# Designing a minibinder against a Methylophaga surface antigen domain

The target, a surface antigen domain-containing protein from an unclassified Methylophaga (possibly one domain of it): MKGIIIMIATGLSLTINVFAETSNLEFLAGVEAGIDTATAMSDTDLEHTQHVLSAQPIGVAKSWYNEGTSTLYNIKIVKYFQQDKLACVNYDLMVQHNESLDIKPLTACLNHQGNWIASLS

The starting 70-residue binder: DEIKEAIKKLHKKVIKRLKEKGISKDDKIKILTRVIDKLWDFYDNYDNEEGYDEAEKELKELLKEELKED

The site is mostly strand surface. Target Leu72, Met94, Leu101 and Ile103 offer hydrophobic contact among polar Asn74, Lys76, Asp92 and Gln96, with Glu67 and Glu99 in loops. The binder lays two helices against it. Every structure and outcome here is computed, and none comes from a binding measurement. Each trial mutates the reference, meaning the best design so far.

## Helix 2 on the strands

Trial 1 is Ile36Leu, and predicted affinity rises. In the middle of binder helix 2, Ile36 packs against target Leu72, Asn74 and Met94. Leucine keeps these and reaches Leu101, while binder Asp37 gains a hydrogen bond to target Asn74. Moving the branch farther from the backbone probably improves the fit. This becomes the reference.

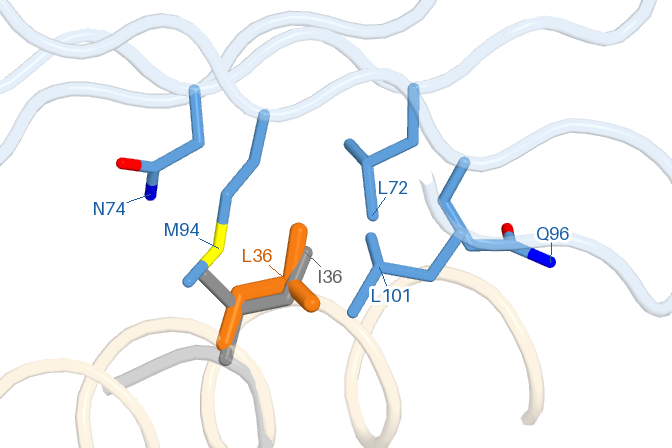
Ile36Leu near target Leu72, Asn74, Met94 and Leu101, with the old side chain gray, the new one orange and target residues blue. Throughout, dashed lines are the polar contacts of just the one model drawn; the discussion ignores those that don't recur across predictions.

Trial 2, Lys8Leu/Leu36Tyr/Leu39Phe, comes out far behind in the prediction, with no reliable binding pose. In the reference, binder Leu36 is well packed, Lys8 grazes target Leu101, and Leu39 grazes Met94 and Leu101. The two aromatic rings may crowd the interface, though the mutations cannot be judged separately.

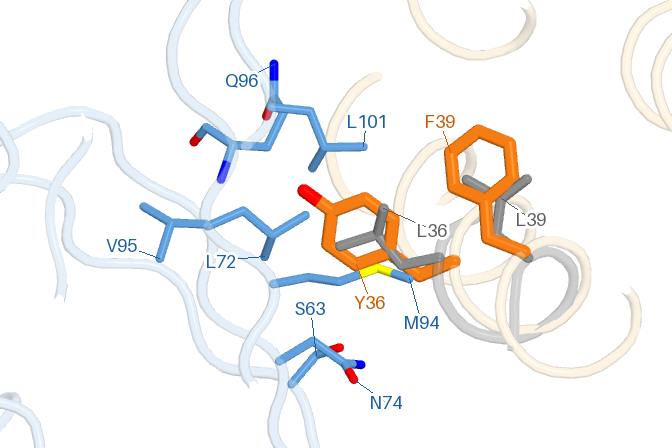
Leu36Tyr and Leu39Phe near target Leu72, Asn74, Met94 and Leu101.

With Asp44Gln in trial 3, predicted binding is reduced. Farther along helix 2, Asp44 forms a salt bridge with target Lys76. Glutamine still lies against the lysine but is neutral, so the lost charge pairing is the likely cost.

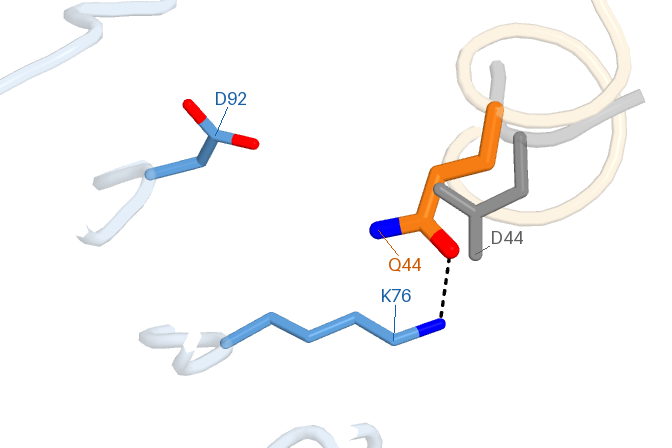
Asp44Gln beside target Lys76 and Asp92.

Trial 4 tests Leu39Lys, a much poorer predicted binder that has no dependable pose. Binder Leu39 only brushes target Met94 and Leu101, so lost contact explains little. A charge may be unwelcome beside these nonpolar residues, or the leucine may support the binder's own fold.

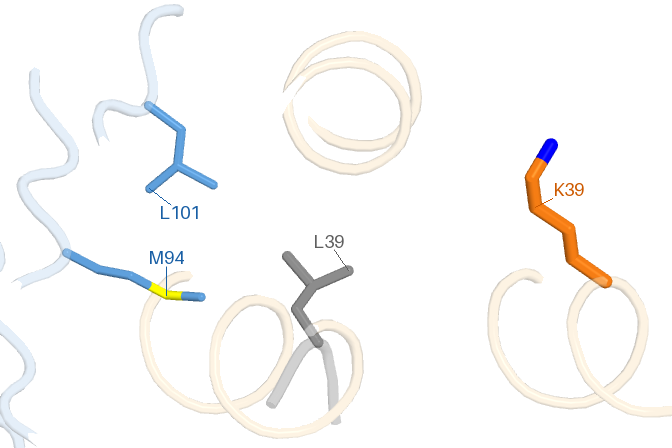
Leu39Lys, overlaid on the reference pose, near target Met94 and Leu101.

## Where both helices meet the target

In trial 5, Ile7Thr/Tyr43Ile, the modelled interface improves. On helix 1, Thr7 packs on target Ile103 as Ile7 did. On helix 2, Tyr43 skims target Asp92, whereas Ile43 lightly meets Met94 and Ile103, a more natural setting for a nonpolar group. Binder Lys4 also gains packing on Ile103, while Leu36 loses Leu101. Either mutation could be responsible, and both are carried forward.

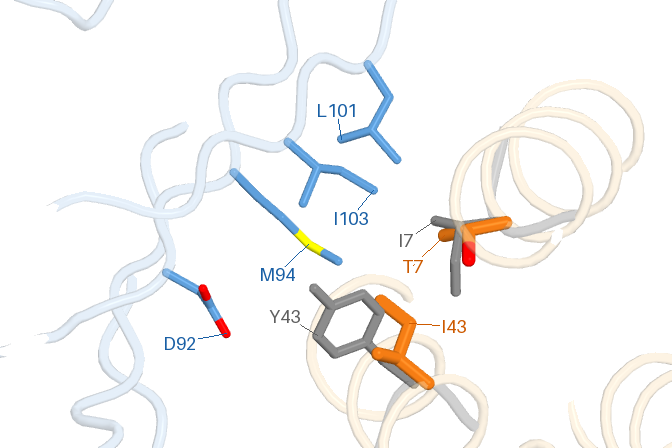
Ile7Thr and Tyr43Ile near target Asp92, Met94, Leu101 and Ile103.

Predicted affinity falls sharply in trial 6, His11Leu/Trp40Ile, and the pose becomes uncertain. Binder His11 normally rests on target Gln96, Ser100 and Leu101. Trp40 hydrogen-bonds to target Asn74 and covers Lys76, Asp92 and Met94. Leucine lacks histidine's polarity and isoleucine lacks tryptophan's reach, so either loss could matter.

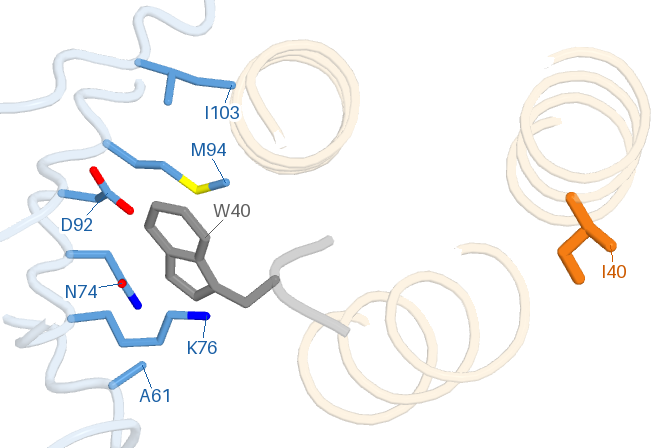
Trp40Ile, overlaid on the reference pose, near target Asn74, Lys76, Asp92 and Met94.

Trial 7 makes Leu36Ser, and predicted binding is essentially unchanged. Serine gives up packing on target Leu72 and Met94 but hydrogen-bonds to Gln96. Binder His11 switches from packing on Gln96 to hydrogen bonding with it, while Lys4 and Thr7 lose target Ile103. The polar gains seem to offset the lost packing. The reference keeps Leu36.

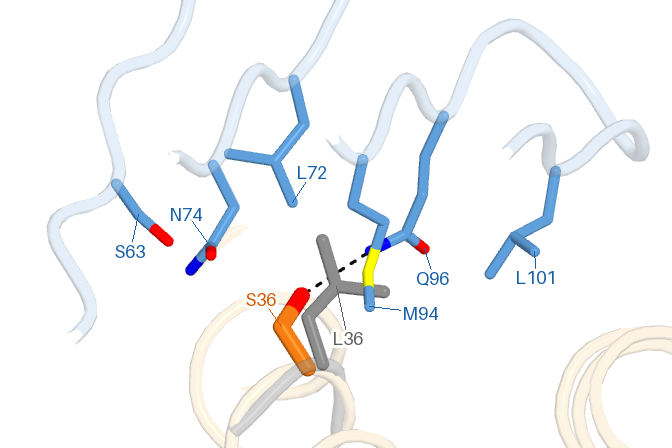
Leu36Ser among target Leu72, Asn74, Met94 and Gln96.

Ile15Met/Lys19Glu/Trp40Phe, trial 8, comes out about level in the prediction. On helix 1, Met15 retains packing on target Glu99, but Glu19 replaces a salt bridge to it with like charges in close proximity. Phe40 loses the hydrogen bond to target Asn74, keeps the packing and adds Ala61 and Ile75. Binder Leu36 regains target Leu101. Gains and losses may cancel, and the tryptophan's hydrogen bond looks dispensable. Nothing is retained.

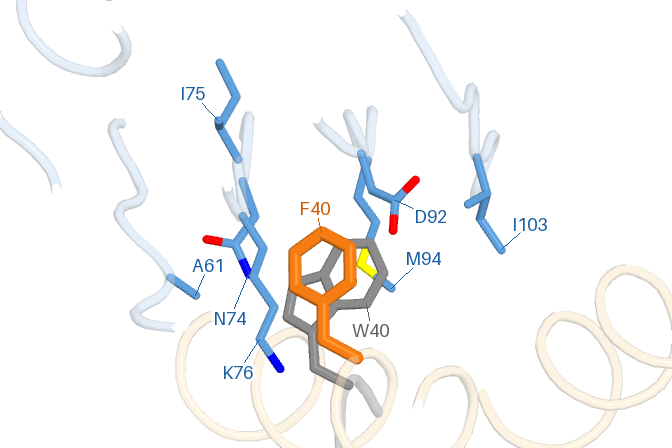
Trp40Phe near target Ala61, Asn74, Ile75, Lys76, Asp92 and Met94.

## The polar contacts

Trial 9, Asp44Ile, gives a poorer predicted binder. The salt bridge to target Lys76 dwindles to a faint touch. Polar and nonpolar neutral replacements both fall short, which suggests that the negative charge itself is useful.

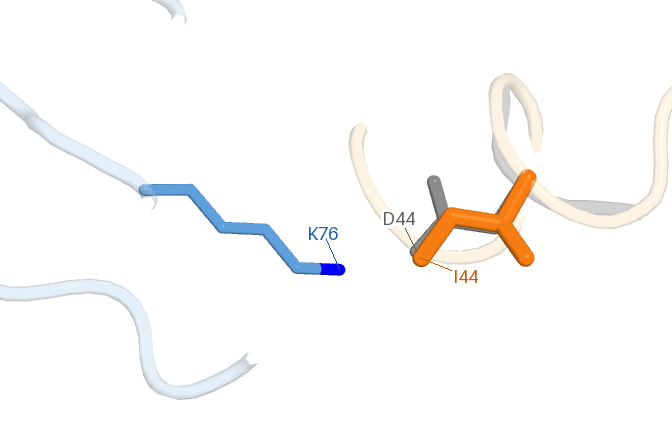
Asp44Ile beside target Lys76.

The modelled interface deteriorates badly with Thr7Asp/His11Ala in trial 10, leaving no trustworthy pose. Aspartate brings a charge to where binder Thr7 meets target Ile103, and alanine removes the ring lying on target Gln96, Ser100 and Leu101. Both are plausible causes. As in trial 6, His11 is not tested alone.

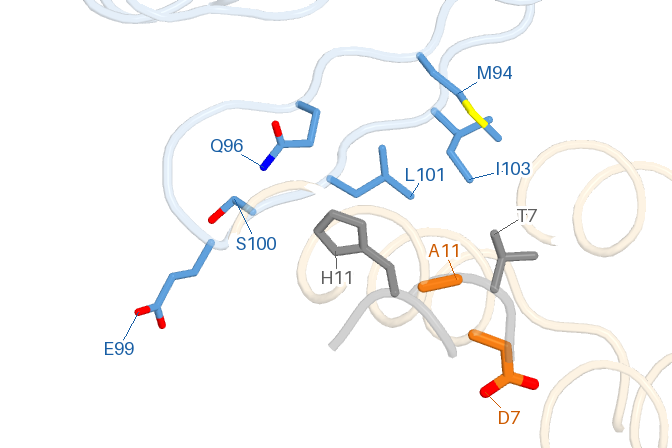
His11Ala and Thr7Asp, overlaid on the reference pose, near target Gln96, Ser100, Leu101 and Ile103.

Trial 11 is Asp37Leu, and predicted binding is greatly reduced. In the current reference, binder Asp37 makes only glancing contact with target Ala61 and Asn74, and leucine does the same. The contacts do not explain the drop, although a polar group may simply suit the neighbourhood of Asn74 better.

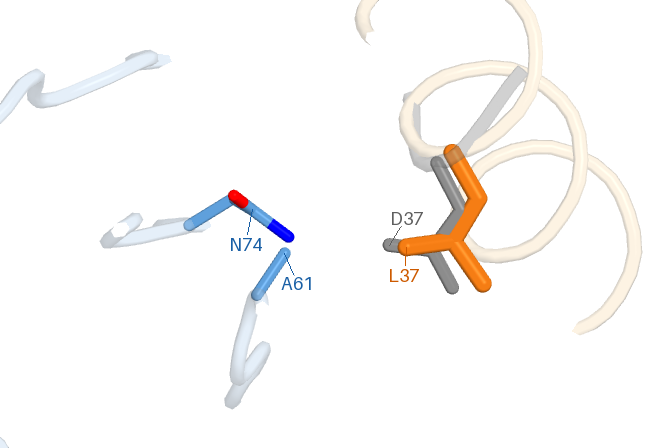
Asp37Leu near target Ala61 and Asn74.

For Asp37Asn/Asp70Asn, trial 12, predicted affinity holds roughly steady. Asn37 hydrogen-bonds to target Asn74, and binder Leu36 picks up target Leu101. Position 70, at the binder's end, has no lasting target contact in either form. Position 37 therefore seems to need polarity more than charge. The reference stays as it is.

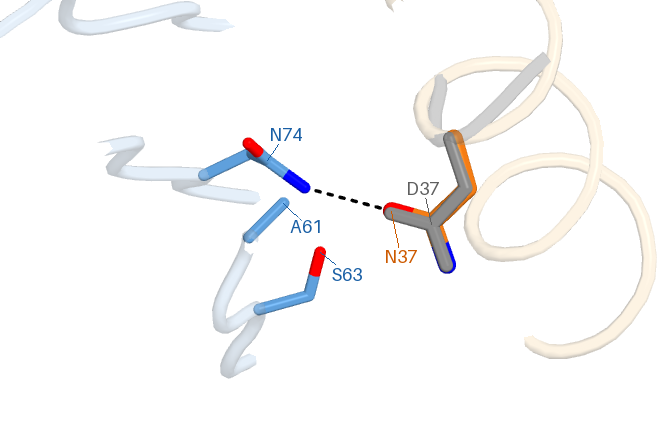
Asp37Asn near target Ala61, Ser63 and Asn74.

## Around target Met94 and Gln96

Trial 13, Lys19Asn/Leu36Trp, comes out far behind in the prediction and yields no convincing pose. Asparagine cannot keep the salt bridge to target Glu99, and tryptophan is much bulkier than the leucine packed on target Leu72 and Met94. Since trial 8 tolerates losing that bridge, crowding at position 36 is the likelier, though unproven, cause.

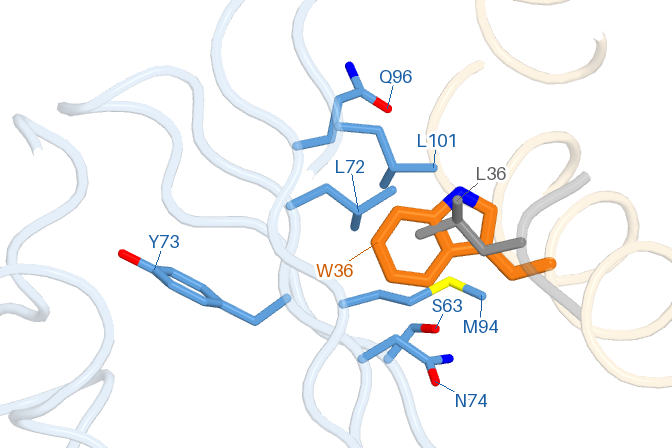
Leu36Trp among target Leu72, Asn74, Met94, Gln96 and Leu101.

With Leu39Gly in trial 14, predicted affinity falls steeply and the pose is again unreliable. Glycine removes the light contact with target Met94 and Leu101 and tends to destabilise helices. Taken with the lysine result, this suggests that binder Leu39 has a structural role beyond its modest contacts.

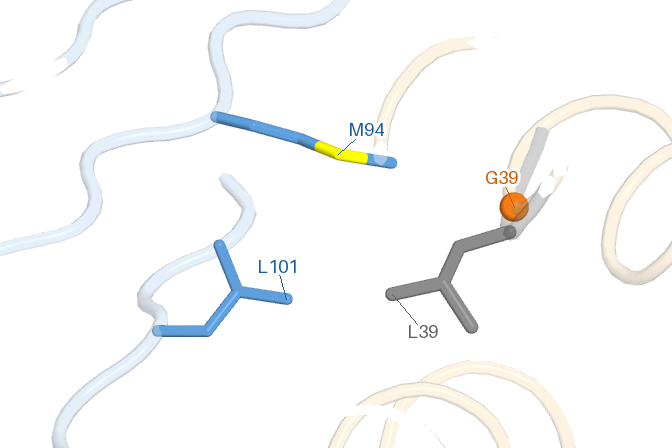
Leu39Gly, overlaid on the reference pose, near target Met94 and Leu101.

Trial 15 combines Leu36Ser/Asp37Asn/Trp40Met and is a better predicted binder. Ser36 trades packing on target Leu72 and Met94 for a hydrogen bond to Asn74, which Asn37 also bonds. Flexible Met40 gives up tryptophan's bond to Asn74 but keeps its packing and adds target Ala61 and Ile75.

Elsewhere, binder His11 and the Leu32 backbone hydrogen-bond to target Gln96, and Lys8 packs on target Leu101, while Lys4 loses a hydrogen bond to the backbone of target Ile103. Ser36 and Asn37 bring no gain in their earlier trials, and Met40 is not tested alone, so the credit belongs to the combination. Smaller side chains may let the helix settle better. This is the new reference.

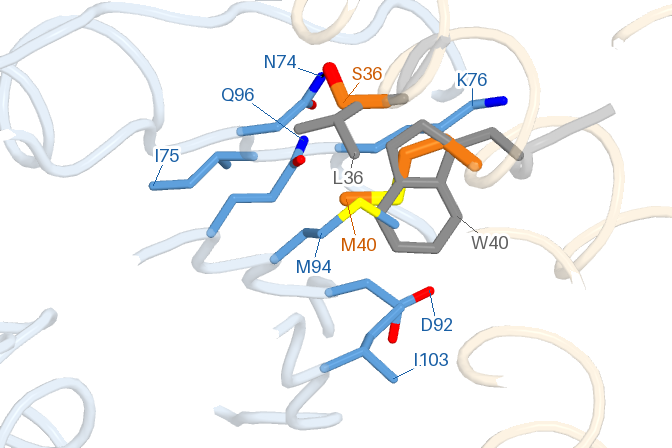
Trp40Met and Leu36Ser near target Asn74, Ile75, Lys76, Asp92, Met94 and Gln96.

In trial 16, Lys28Gln/Leu32Asp/Asp41Gln, the modelled interface deteriorates markedly. All three lie on helix 2. Gln28 loses a slight contact with target Glu99. Asp32 lacks the backbone bond to target Gln96 and puts a charge against nonpolar Leu72. Gln41 exchanges a salt bridge with target Lys76 for faint contact with Gly59 and Ala61. Binder His11, Ser36 and Asp44 also lose packing, so the damage appears widespread.

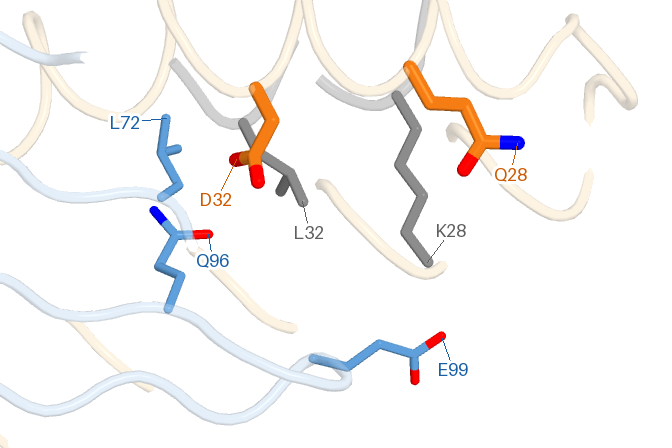
Leu32Asp and Lys28Gln near target Leu72, Gln96 and Glu99.

Trial 17 is Lys4Met/Lys28Ala/Ser36Leu, and predicted binding is severely reduced, with no credible pose. The mutations remove the groups behind binder Lys4's salt bridge to target Asp102, Lys28's light contact with Glu99 and Ser36's hydrogen bond to Asn74. Leucine serves well at position 36 earlier, so either its new surroundings or the lost lysines may be to blame.

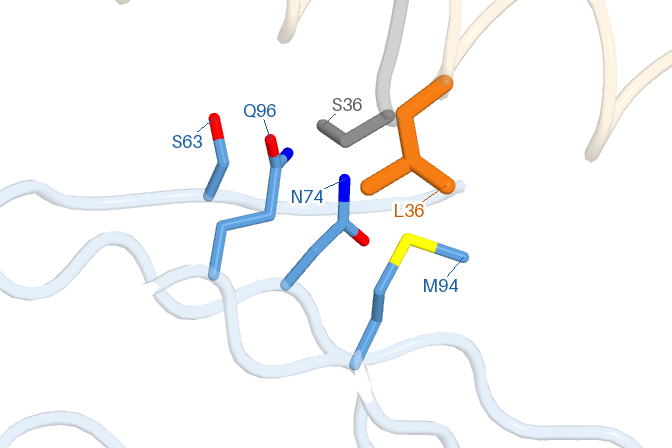
Ser36Leu, overlaid on the reference pose, near target Ser63, Asn74, Met94 and Gln96.

## The whole interface

The best design comes from trial 15 and carries Ile7Thr/Ile36Ser/Asp37Asn/Trp40Met/Tyr43Ile relative to the start. It is a far better predicted binder, with a confidently modelled interface.

Its sequence: DEIKEATKKLHKKVIKRLKEKGISKDDKIKILTRVSNKLMDFIDNYDNEEGYDEAEKELKELLKEELKED

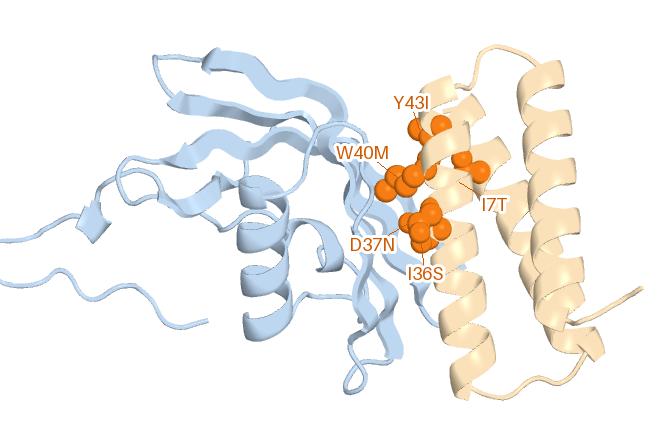
The final complex, with the target pale blue, the binder pale orange and side chains that differ from the start as orange spheres.

The predictions favor a binder whose helix 2 pairs hydrogen bonding with moderately sized hydrophobic groups. Binder Ser36 and Asn37 engage target Asn74, while Met40 stretches across the strands from Ala61 to Met94. Leu39 meets target Met94, and Ile43 meets Ile103. Acidic residues at 41 and 44 pair with target Lys76, with the clearest evidence for Asp44.

Around that centre, binder His11 and the Leu32 backbone bond to target Gln96, Lys8 rests on Leu101, Ile15 on Glu99 and Ile29 on Tyr65. Binder lysines 4, 19 and 25 meet target Asp102, Glu99 and Glu67, respectively, though none is tested alone.

The predictions most clearly disfavor lysine or glycine at binder position 39, leucine at 37 and a neutral residue at 44. On weaker evidence from combined mutations, they also argue against aromatic bulk at 36, aspartate at 7 or 32, and replacing His11.